The target is a putative pre-16S rRNA nuclease from Pseudomonadota, with this sequence: MNSRSNNSPQNLLALDFGLRRIGVATGSCVTGTASPLETITAVGGEPDWTRIDHLIKEWAPDLIVLGLPYNKDGSNSEMTEVVRKFATTLKSLYPLPVEFVDERYTSVEAKTLLREQRRRGVRNKKLNKEDVDAVAAQLIAESWMNTVRLN

The starting design is a 90-residue minibinder: SNLTPEEREKRARRIGKWLLHNLKVVYDKAKAGMPLAELKELVNEVIEAHGGRRAIKELIEEAKKFPSLRRLAEKLEKGMEHAEAILRAQ

Co-folded model of the target and the binder:
């Protein structure tokens, strides 16, 4: 039986970090497919670390992937620095690699995907921010897996 | 193995949740009309990634030993029934 390569990640959690909400998705390199999982809402103005910890322990991923929100010209925004600090905290709490995906295009793709879903048969279901966040995390996972596949 | 019941439960939950993730992808691809030959290949990849049919059956039986995992085990059984039906289809 062919196992996954020894040092290649197989299972990942992707996060679309925001100050109010964090979108979460699962990604499997077995199927090359990601799925939206949930959106974590801030508690008292801080990330809900209790919920984040529960998800990481429940899923035990090989890798965490974060979207990194650059300005359109590729320069750092204030949010870019916030996400890098969040990544530093994750690395201090868990023995997991944390990698980044350029997020300049994923929010647009998430909106496009949700609009298409409404057109196809969910048109009475209104958009909400939680759907967008989790789908954005899904696209972050897919972007990372596509990059690894090309290499 | 010298795993405690708690460690066995955590291991079964982790492996089972990722298997269920992959089985849901199989279901979604089938519903979306993926050609049967590709679908069979996907099912075989999922089964092999999780150690083969015997290992998956053992995982499900292990999960059934824990009340907290009963619903997960039921979903895994249904997912595997669907995957097996795909492999048998012509």
């Amino acid at each position: 039986m062919n196992s996954r390569s020894n040092n290649s990640p197989q299972n990942l959690l992707a996060l679309d970090f925001g100050l109010r909400r964090i979108g979460v998705a699962t990604g499997s390199c077995v199927t090359g497919t990601a799925s939206p999982l949930e959106t974590i809402t801030a508690v008292g103005g801080e990330p809900d670390w209790t919920r984040i910890d529960h998800l990481i322990k429940e899923w035990a991923p090989d890798l965490i992937v974060l979207g990194l929100p650059y300005n359109k010209d590729g320069s750092n925004s204030e949010m870019t620095e916030v996400v890098r600090k969040f990544a530093t905290t994750l690395k201090s709490l868990y023995p997991l690699p944390v990698e980044f995906v350029d997020e300049r295009y994923t929010s647009v793709e998430a909106k496009t995907l949700l609009r298409e879903q409404r057109r196809r048969g969910v048109r009475n279901k209104k958009l909400n921010k939680e759907d967008v966040d989790a789908v954005a995390a899904q696209l972050i996972a897919e972007s990372w897996m596509n990059t690894v596949r090309l290499n | 193995s010298n795993l405690t019941p708690e460690e066995r439960e955590k291991r079964a939950r982790r492996i089972g949740k990722w298997l269920l993730h992959n089985l849901k992808v199989v279901y979604d691809k089938a519903k979306a009309g993926m050609p049967l030959a590709e679908l069979k290949e996907l099912v075989n990849e999922v089964i092999e990634a999780h150690g083969g049919r015997r290992a998956i059956k053992e995982l499900i039986e292990e999960a059934k030993k824990f009340p907290s995992l009963r619903r997960l085990a039921e979903k895994l059984e249904k997912g595997m029934e669907h995957a097996e039906a795909i492999l048998r289809a012509q």

The site centres on a stretch of the target from Thr26 to Ser35, where two strands flank a loop carrying Val30 and Thr31. It also takes in Asn11 and Leu12 on another strand, and Glu58, Trp59 and Ala60 around the end of a helix. The binder's first helix makes most of the contacts, while its second helix meets the loop. Every statement about binding here rests on computed structures and outcomes, with nothing measured by experiment.

The first trial puts methionine in place of Ala49, a residue on the binder's second helix that rests against the target's Val30 and makes a backbone hydrogen bond to its Arg4. Should we worry about binding? Yes, it is predicted to become much weaker. The variant has no reliable placement on the target, so its contacts are unknown, but a long side chain may not fit where a methyl group sat. The starting design remains the working design, the best so far and the one on which the next mutation is made.

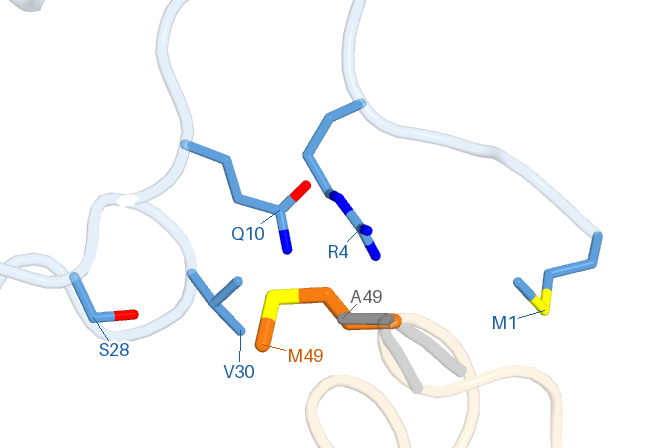
Methionine (orange) in place of Ala49 (gray), laid onto the earlier design's pose, with target residues including Arg4, Ser28 and Val30 in blue. Each close-up shows one of several predicted models, with close polar atoms joined by dashes; the description keeps to bonds found in a majority of the models.

On the binder's first helix, Asn22 hydrogen-bonds to the target's Ser28 and lies against Val30 and Thr31. Would a variant with methionine in place of Asn22 bind better or worse than the working design? Worse, by the prediction, so asparagine stays. No dependable bound arrangement emerges. Methionine cannot reproduce the hydrogen bonding of an amide, and losing the link to Ser28 is a plausible cost.

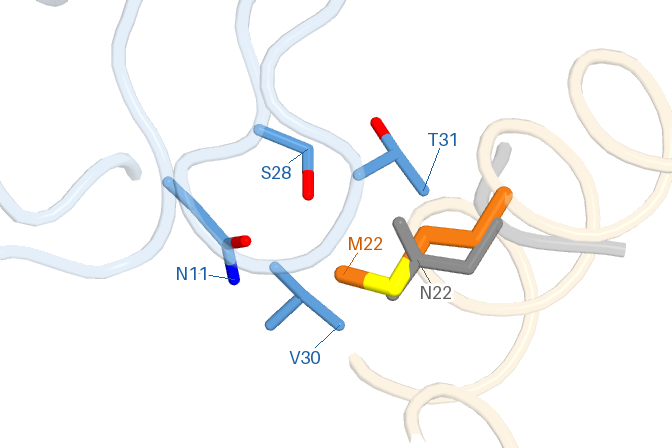
Methionine in place of Asn22, with the target's Asn11, Ser28, Val30 and Thr31.

Glu45, on the binder's second helix, only grazes the target's Val30. Would you expect alanine in place of Glu45 to destabilise the complex? No, the complex is predicted to be more stable, and the mutation joins the working design. Alanine has just as little contact with Val30, so the contacts do not explain the gain. It may help to remove a charge from beside a nonpolar side chain, or alanine may simply steady the helix.

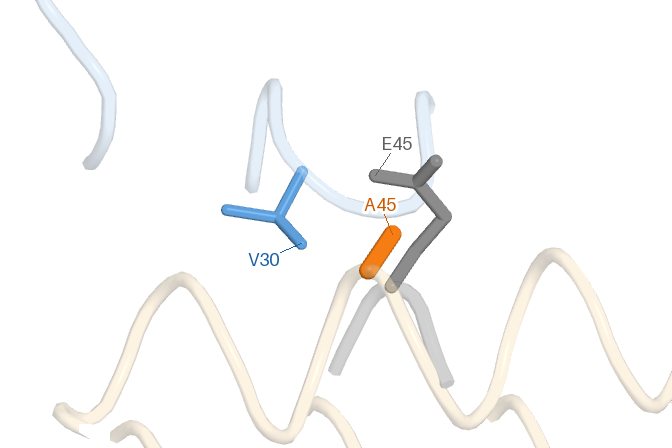
Alanine in place of Glu45, with the target's Val30.

Trp18, on the binder's first helix, touches the target's Asn11, Thr26, Gly27 and Trp59, and hydrogen-bonds to the backbone of Trp59. Is tyrosine in place of Trp18 cause for concern? Yes, predicted binding falls sharply, and tryptophan is kept. The variant cannot be placed with confidence. Tyrosine is also aromatic and can donate a hydrogen bond, but its single ring probably covers less of this surface and holds its donor in a different spot.

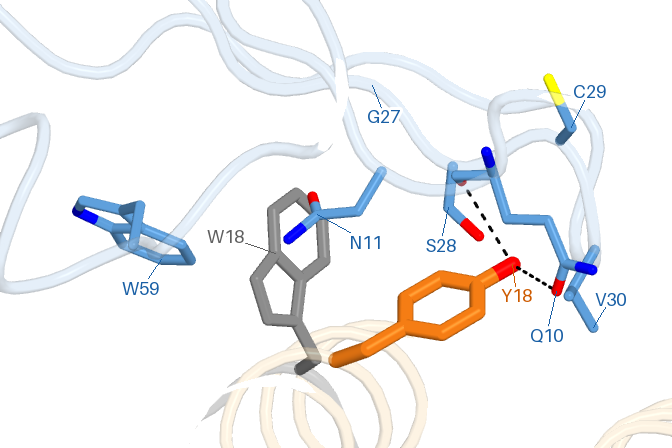
Tyrosine in place of Trp18, among target residues including Asn11, Gly27 and Trp59.

The next trial puts alanine in place of Leu42, which reaches from the binder's second helix to the target's Thr31. Does this variant bind better or worse? It is computed to bind far worse, so the working design keeps leucine. Its position on the target is uncertain. A methyl group is probably too short to reach Thr31, and the missing bulk may also loosen the packing between the binder's own helices.

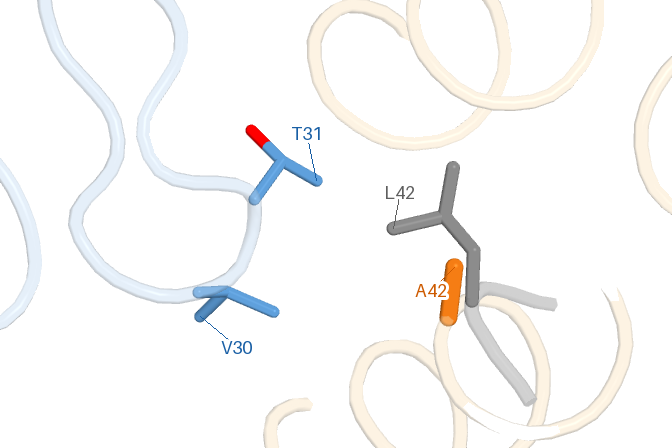
Alanine in place of Leu42, with the target's Val30 and Thr31.

In the working design, Lys17 on the first helix lies along the target's Glu58 and Trp59 and forms a salt bridge with Glu58. Would phenylalanine in place of Lys17 destabilise the complex? Yes, the predicted loss of stability is large, and the mutation is dropped. There is no trustworthy model of the new contacts. Phenylalanine cannot form the salt bridge, and its broad, rigid ring may fit poorly where a flexible chain lay.

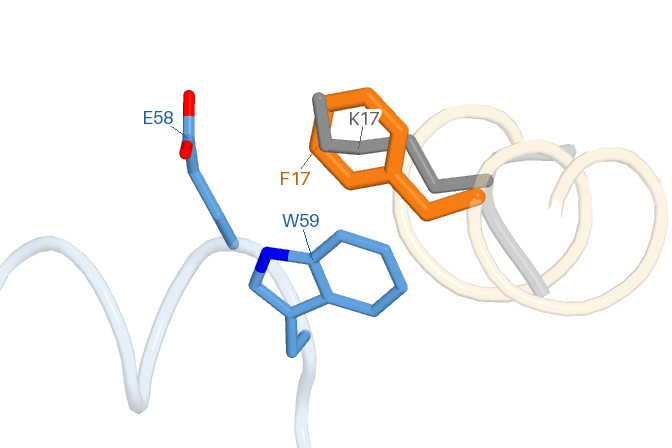
Phenylalanine in place of Lys17, with the target's Glu58 and Trp59.

Now take glycine in place of Lys17, the same binder residue that meets the target's Glu58 and Trp59. Should we fear for binding here? Yes, it is expected to be far weaker than in the working design, which stays as it is. Again the bound arrangement is unresolved. Glycine offers no side chain to lay against the target, and its flexibility may weaken the helix right beside the binder's Trp18.

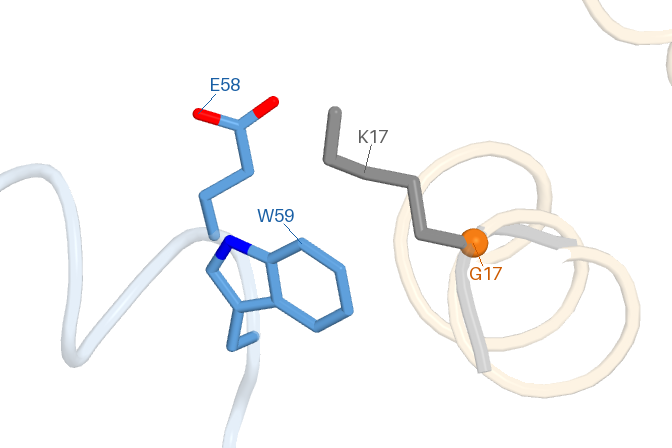
Glycine in place of Lys17, laid onto the earlier design's pose beside the target's Glu58 and Trp59.

The binder's Ala49 still sits against the target's Val30. Would glutamate in place of Ala49 make for a better or a worse binder? A much worse one, according to the prediction, and it is not carried forward. With no reliable placement to inspect, the likely reading is that glutamate is too large for this spot, as methionine seems to be. Holding a charge against a nonpolar valine could add to the cost.

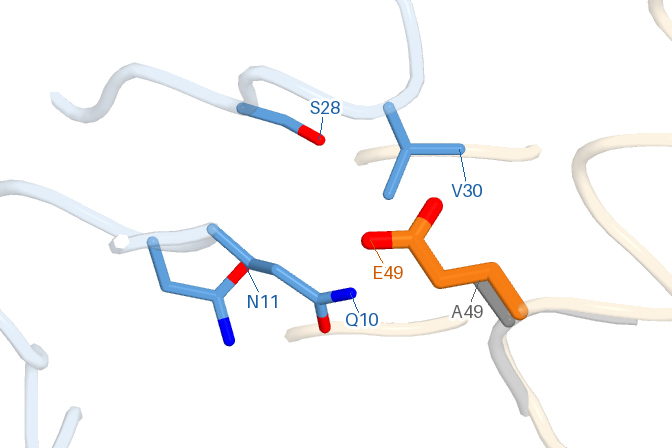
Glutamate in place of Ala49, laid onto the earlier design's pose near the target's Gln10, Asn11, Ser28 and Val30.

At that same contact with the target's Val30, would you expect glycine in place of Ala49 to make the complex less stable? Yes, it is modelled as less stable, so alanine remains. Glycine only brushes Val30, and although the binder's Asn22 gains a hydrogen bond to the target's Thr31, that does not make up the difference. Together, the substitutions here suggest that a methyl group is about the size of the gap. Glycine's poor fit to helices may contribute too.

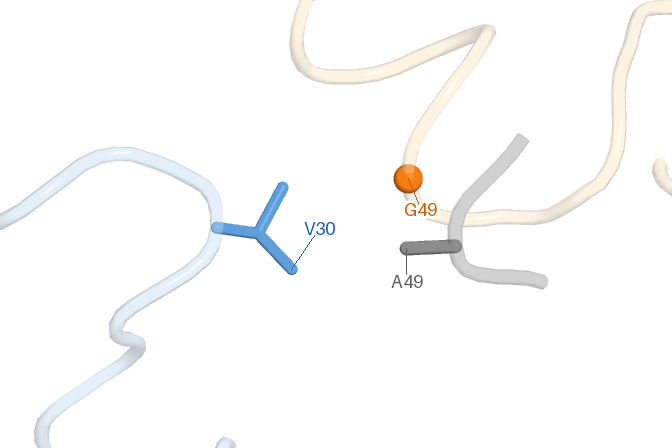
Glycine in place of Ala49, with the target's Val30.

Another trial puts methionine in place of Trp18, the binder residue that spans the target's Asn11, Thr26, Gly27 and Trp59 and bonds to the Trp59 backbone. Is there reason to worry about binding? Yes, it is predicted to worsen greatly, and the working design is unchanged. No convincing bound structure results. Methionine is hydrophobic, but it has neither a flat ring nor a hydrogen-bond donor. Since tyrosine also fares poorly, the site seems to favour the particular shape and ring NH of tryptophan.

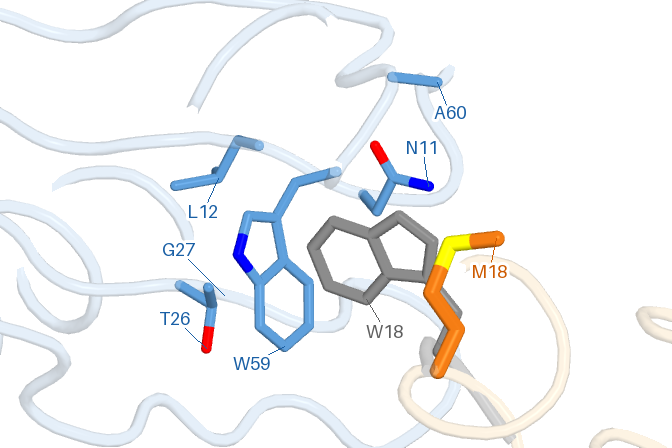
Methionine in place of Trp18, among target residues including Asn11, Thr26, Gly27 and Trp59.

Farther along the binder's first helix, Lys29 makes only glancing contact with the target's Thr33. Would binding be better or worse with methionine in place of Lys29? It is computed to be worse, so lysine stays. The variant's placement is in doubt, and so faint an original contact does not explain the loss. Lysine's charge may be useful at longer range or within the binder itself.

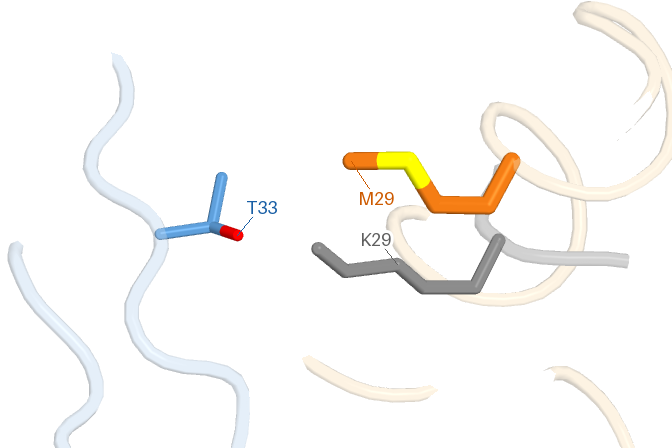
Methionine in place of Lys29, with the target's Thr33.

Consider leucine in place of Lys17, where the binder leans on the target's Glu58 and Trp59 and pairs with the charge of Glu58. Would this destabilise the complex? No, the complex is predicted to be stabilised, and leucine enters the working design. It keeps contact with both target residues, while the binder's Arg13 takes up a salt bridge to Glu58, as it had in the starting design. The binder's His21 also gains a hydrogen bond to the backbone of the target's Thr33 and a contact with Ala34. Position 17 therefore seems not to need a charge. Leucine probably supplies the nonpolar surface and helix support that glycine lacks, without phenylalanine's rigid bulk.

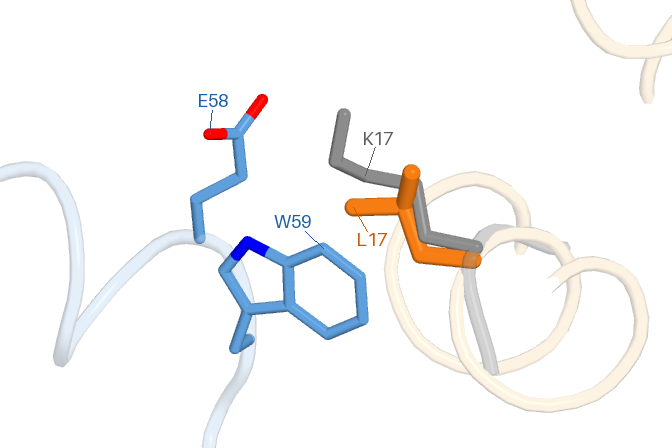
Leucine in place of Lys17, with the target's Glu58 and Trp59.

The binder's Asn22 now hydrogen-bonds to both Ser28 and Thr31 of the target and nestles against Thr31. Should histidine in place of Asn22 worry us? Yes, predicted binding drops steeply, and asparagine is retained. The new contacts cannot be read with any confidence. Histidine can form hydrogen bonds, but its larger ring probably cannot match the geometry of the compact amide. Taken with the methionine result, this suggests that size matters here as well as polarity.

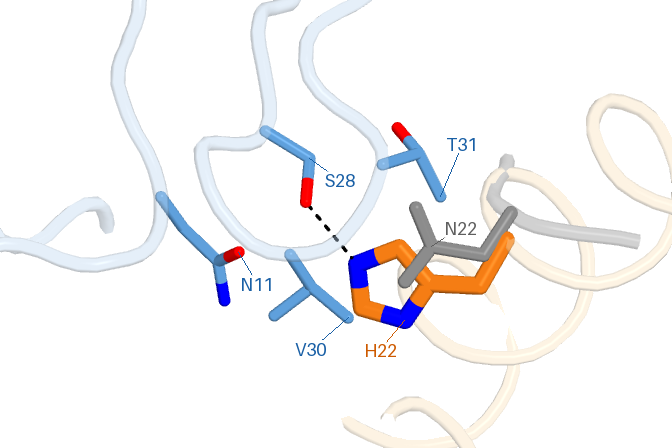
Histidine in place of Asn22, with the target's Asn11, Ser28, Val30 and Thr31.

One turn along the binder's first helix, Val25 presses against the target's Thr31 and Thr33. Would a variant with alanine in place of Val25 bind better or worse? Far better, by the prediction, and it becomes the working design. Alanine still touches both threonines, and the binder's His21 gains a further hydrogen bond to Thr33. The smaller side chain may let the helix settle more comfortably onto the target, and alanine generally suits a helix better than valine, which branches close to the backbone.

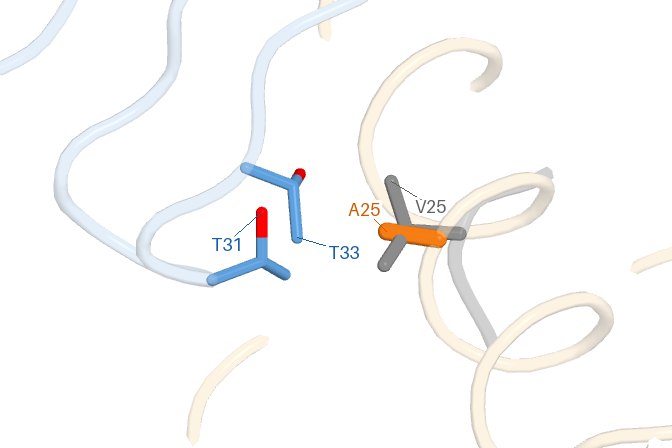
Alanine in place of Val25, with the target's Thr31 and Thr33.

With the binder's Ala25 resting on the target's Thr31 and Thr33, would you expect threonine in place of Ala25 to destabilise the complex? Yes, the modelled complex is less stable, so alanine is kept. Threonine touches both residues and adds a hydrogen bond to Thr33, but the binder's Arg14 loses its contact with the target's Trp59. Threonine branches as valine does, and that shape may shift the helix enough to cost more than the new bond returns.

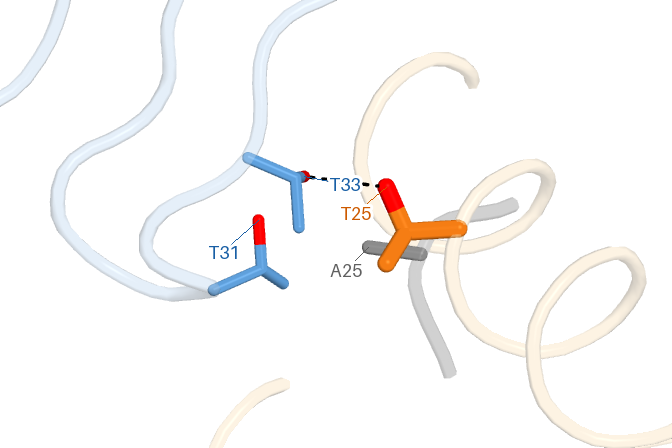
Threonine in place of Ala25, with the target's Thr31 and Thr33.

The best design overall carries leucine in place of Lys17, alanine in place of Val25 and alanine in place of Glu45. It is predicted to bind far better than the starting design, and its interface is modelled with confidence.

Its sequence is: SNLTPEEREKRARRIGLWLLHNLKAVYDKAKAGMPLAELKELVNAVIEAHGGRRAIKELIEEAKKFPSLRRLAEKLEKGMEHAEAILRAQ

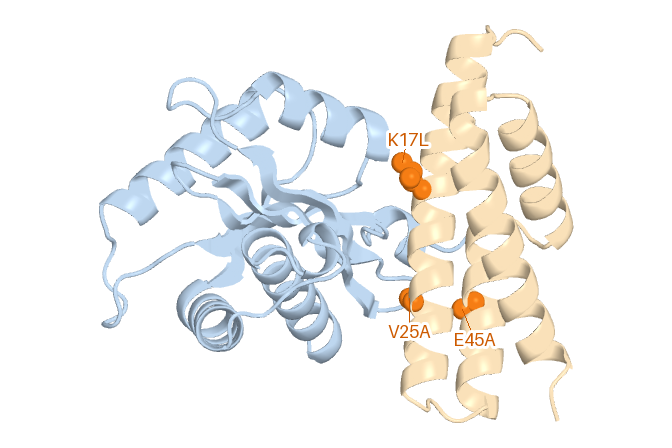
The whole final complex, with the target in pale blue, the binder in pale orange and the side chains that differ from the start as orange spheres.

Against this target, the predictions favour a binder helix with tryptophan at position 18, covering the target's Asn11, Thr26, Gly27 and Trp59 and bonding to the Trp59 backbone. They also favour asparagine at 22 for hydrogen bonds to the target's Ser28 and Thr31, leucine at 17 against its Glu58 and Trp59, and, from the second helix, leucine at 42 against its Thr31. Alanine does best of the residues tried at binder positions 25 and 49, which face the target's Val30 to Thr33 stretch. At the binder's rim, alanine is preferred to glutamate at 45 and lysine to methionine at 29, for reasons the contacts leave open. The binder's Arg13, Arg14 and His21 complete the modelled interface, though no trial tests them directly.

The predictions count against tyrosine or methionine at binder position 18, larger residues at 22, branched ones at 25, long or charged ones at 49, and phenylalanine at 17. They also count against trimming too far, whether to alanine at 42 or to glycine at 17 or 49.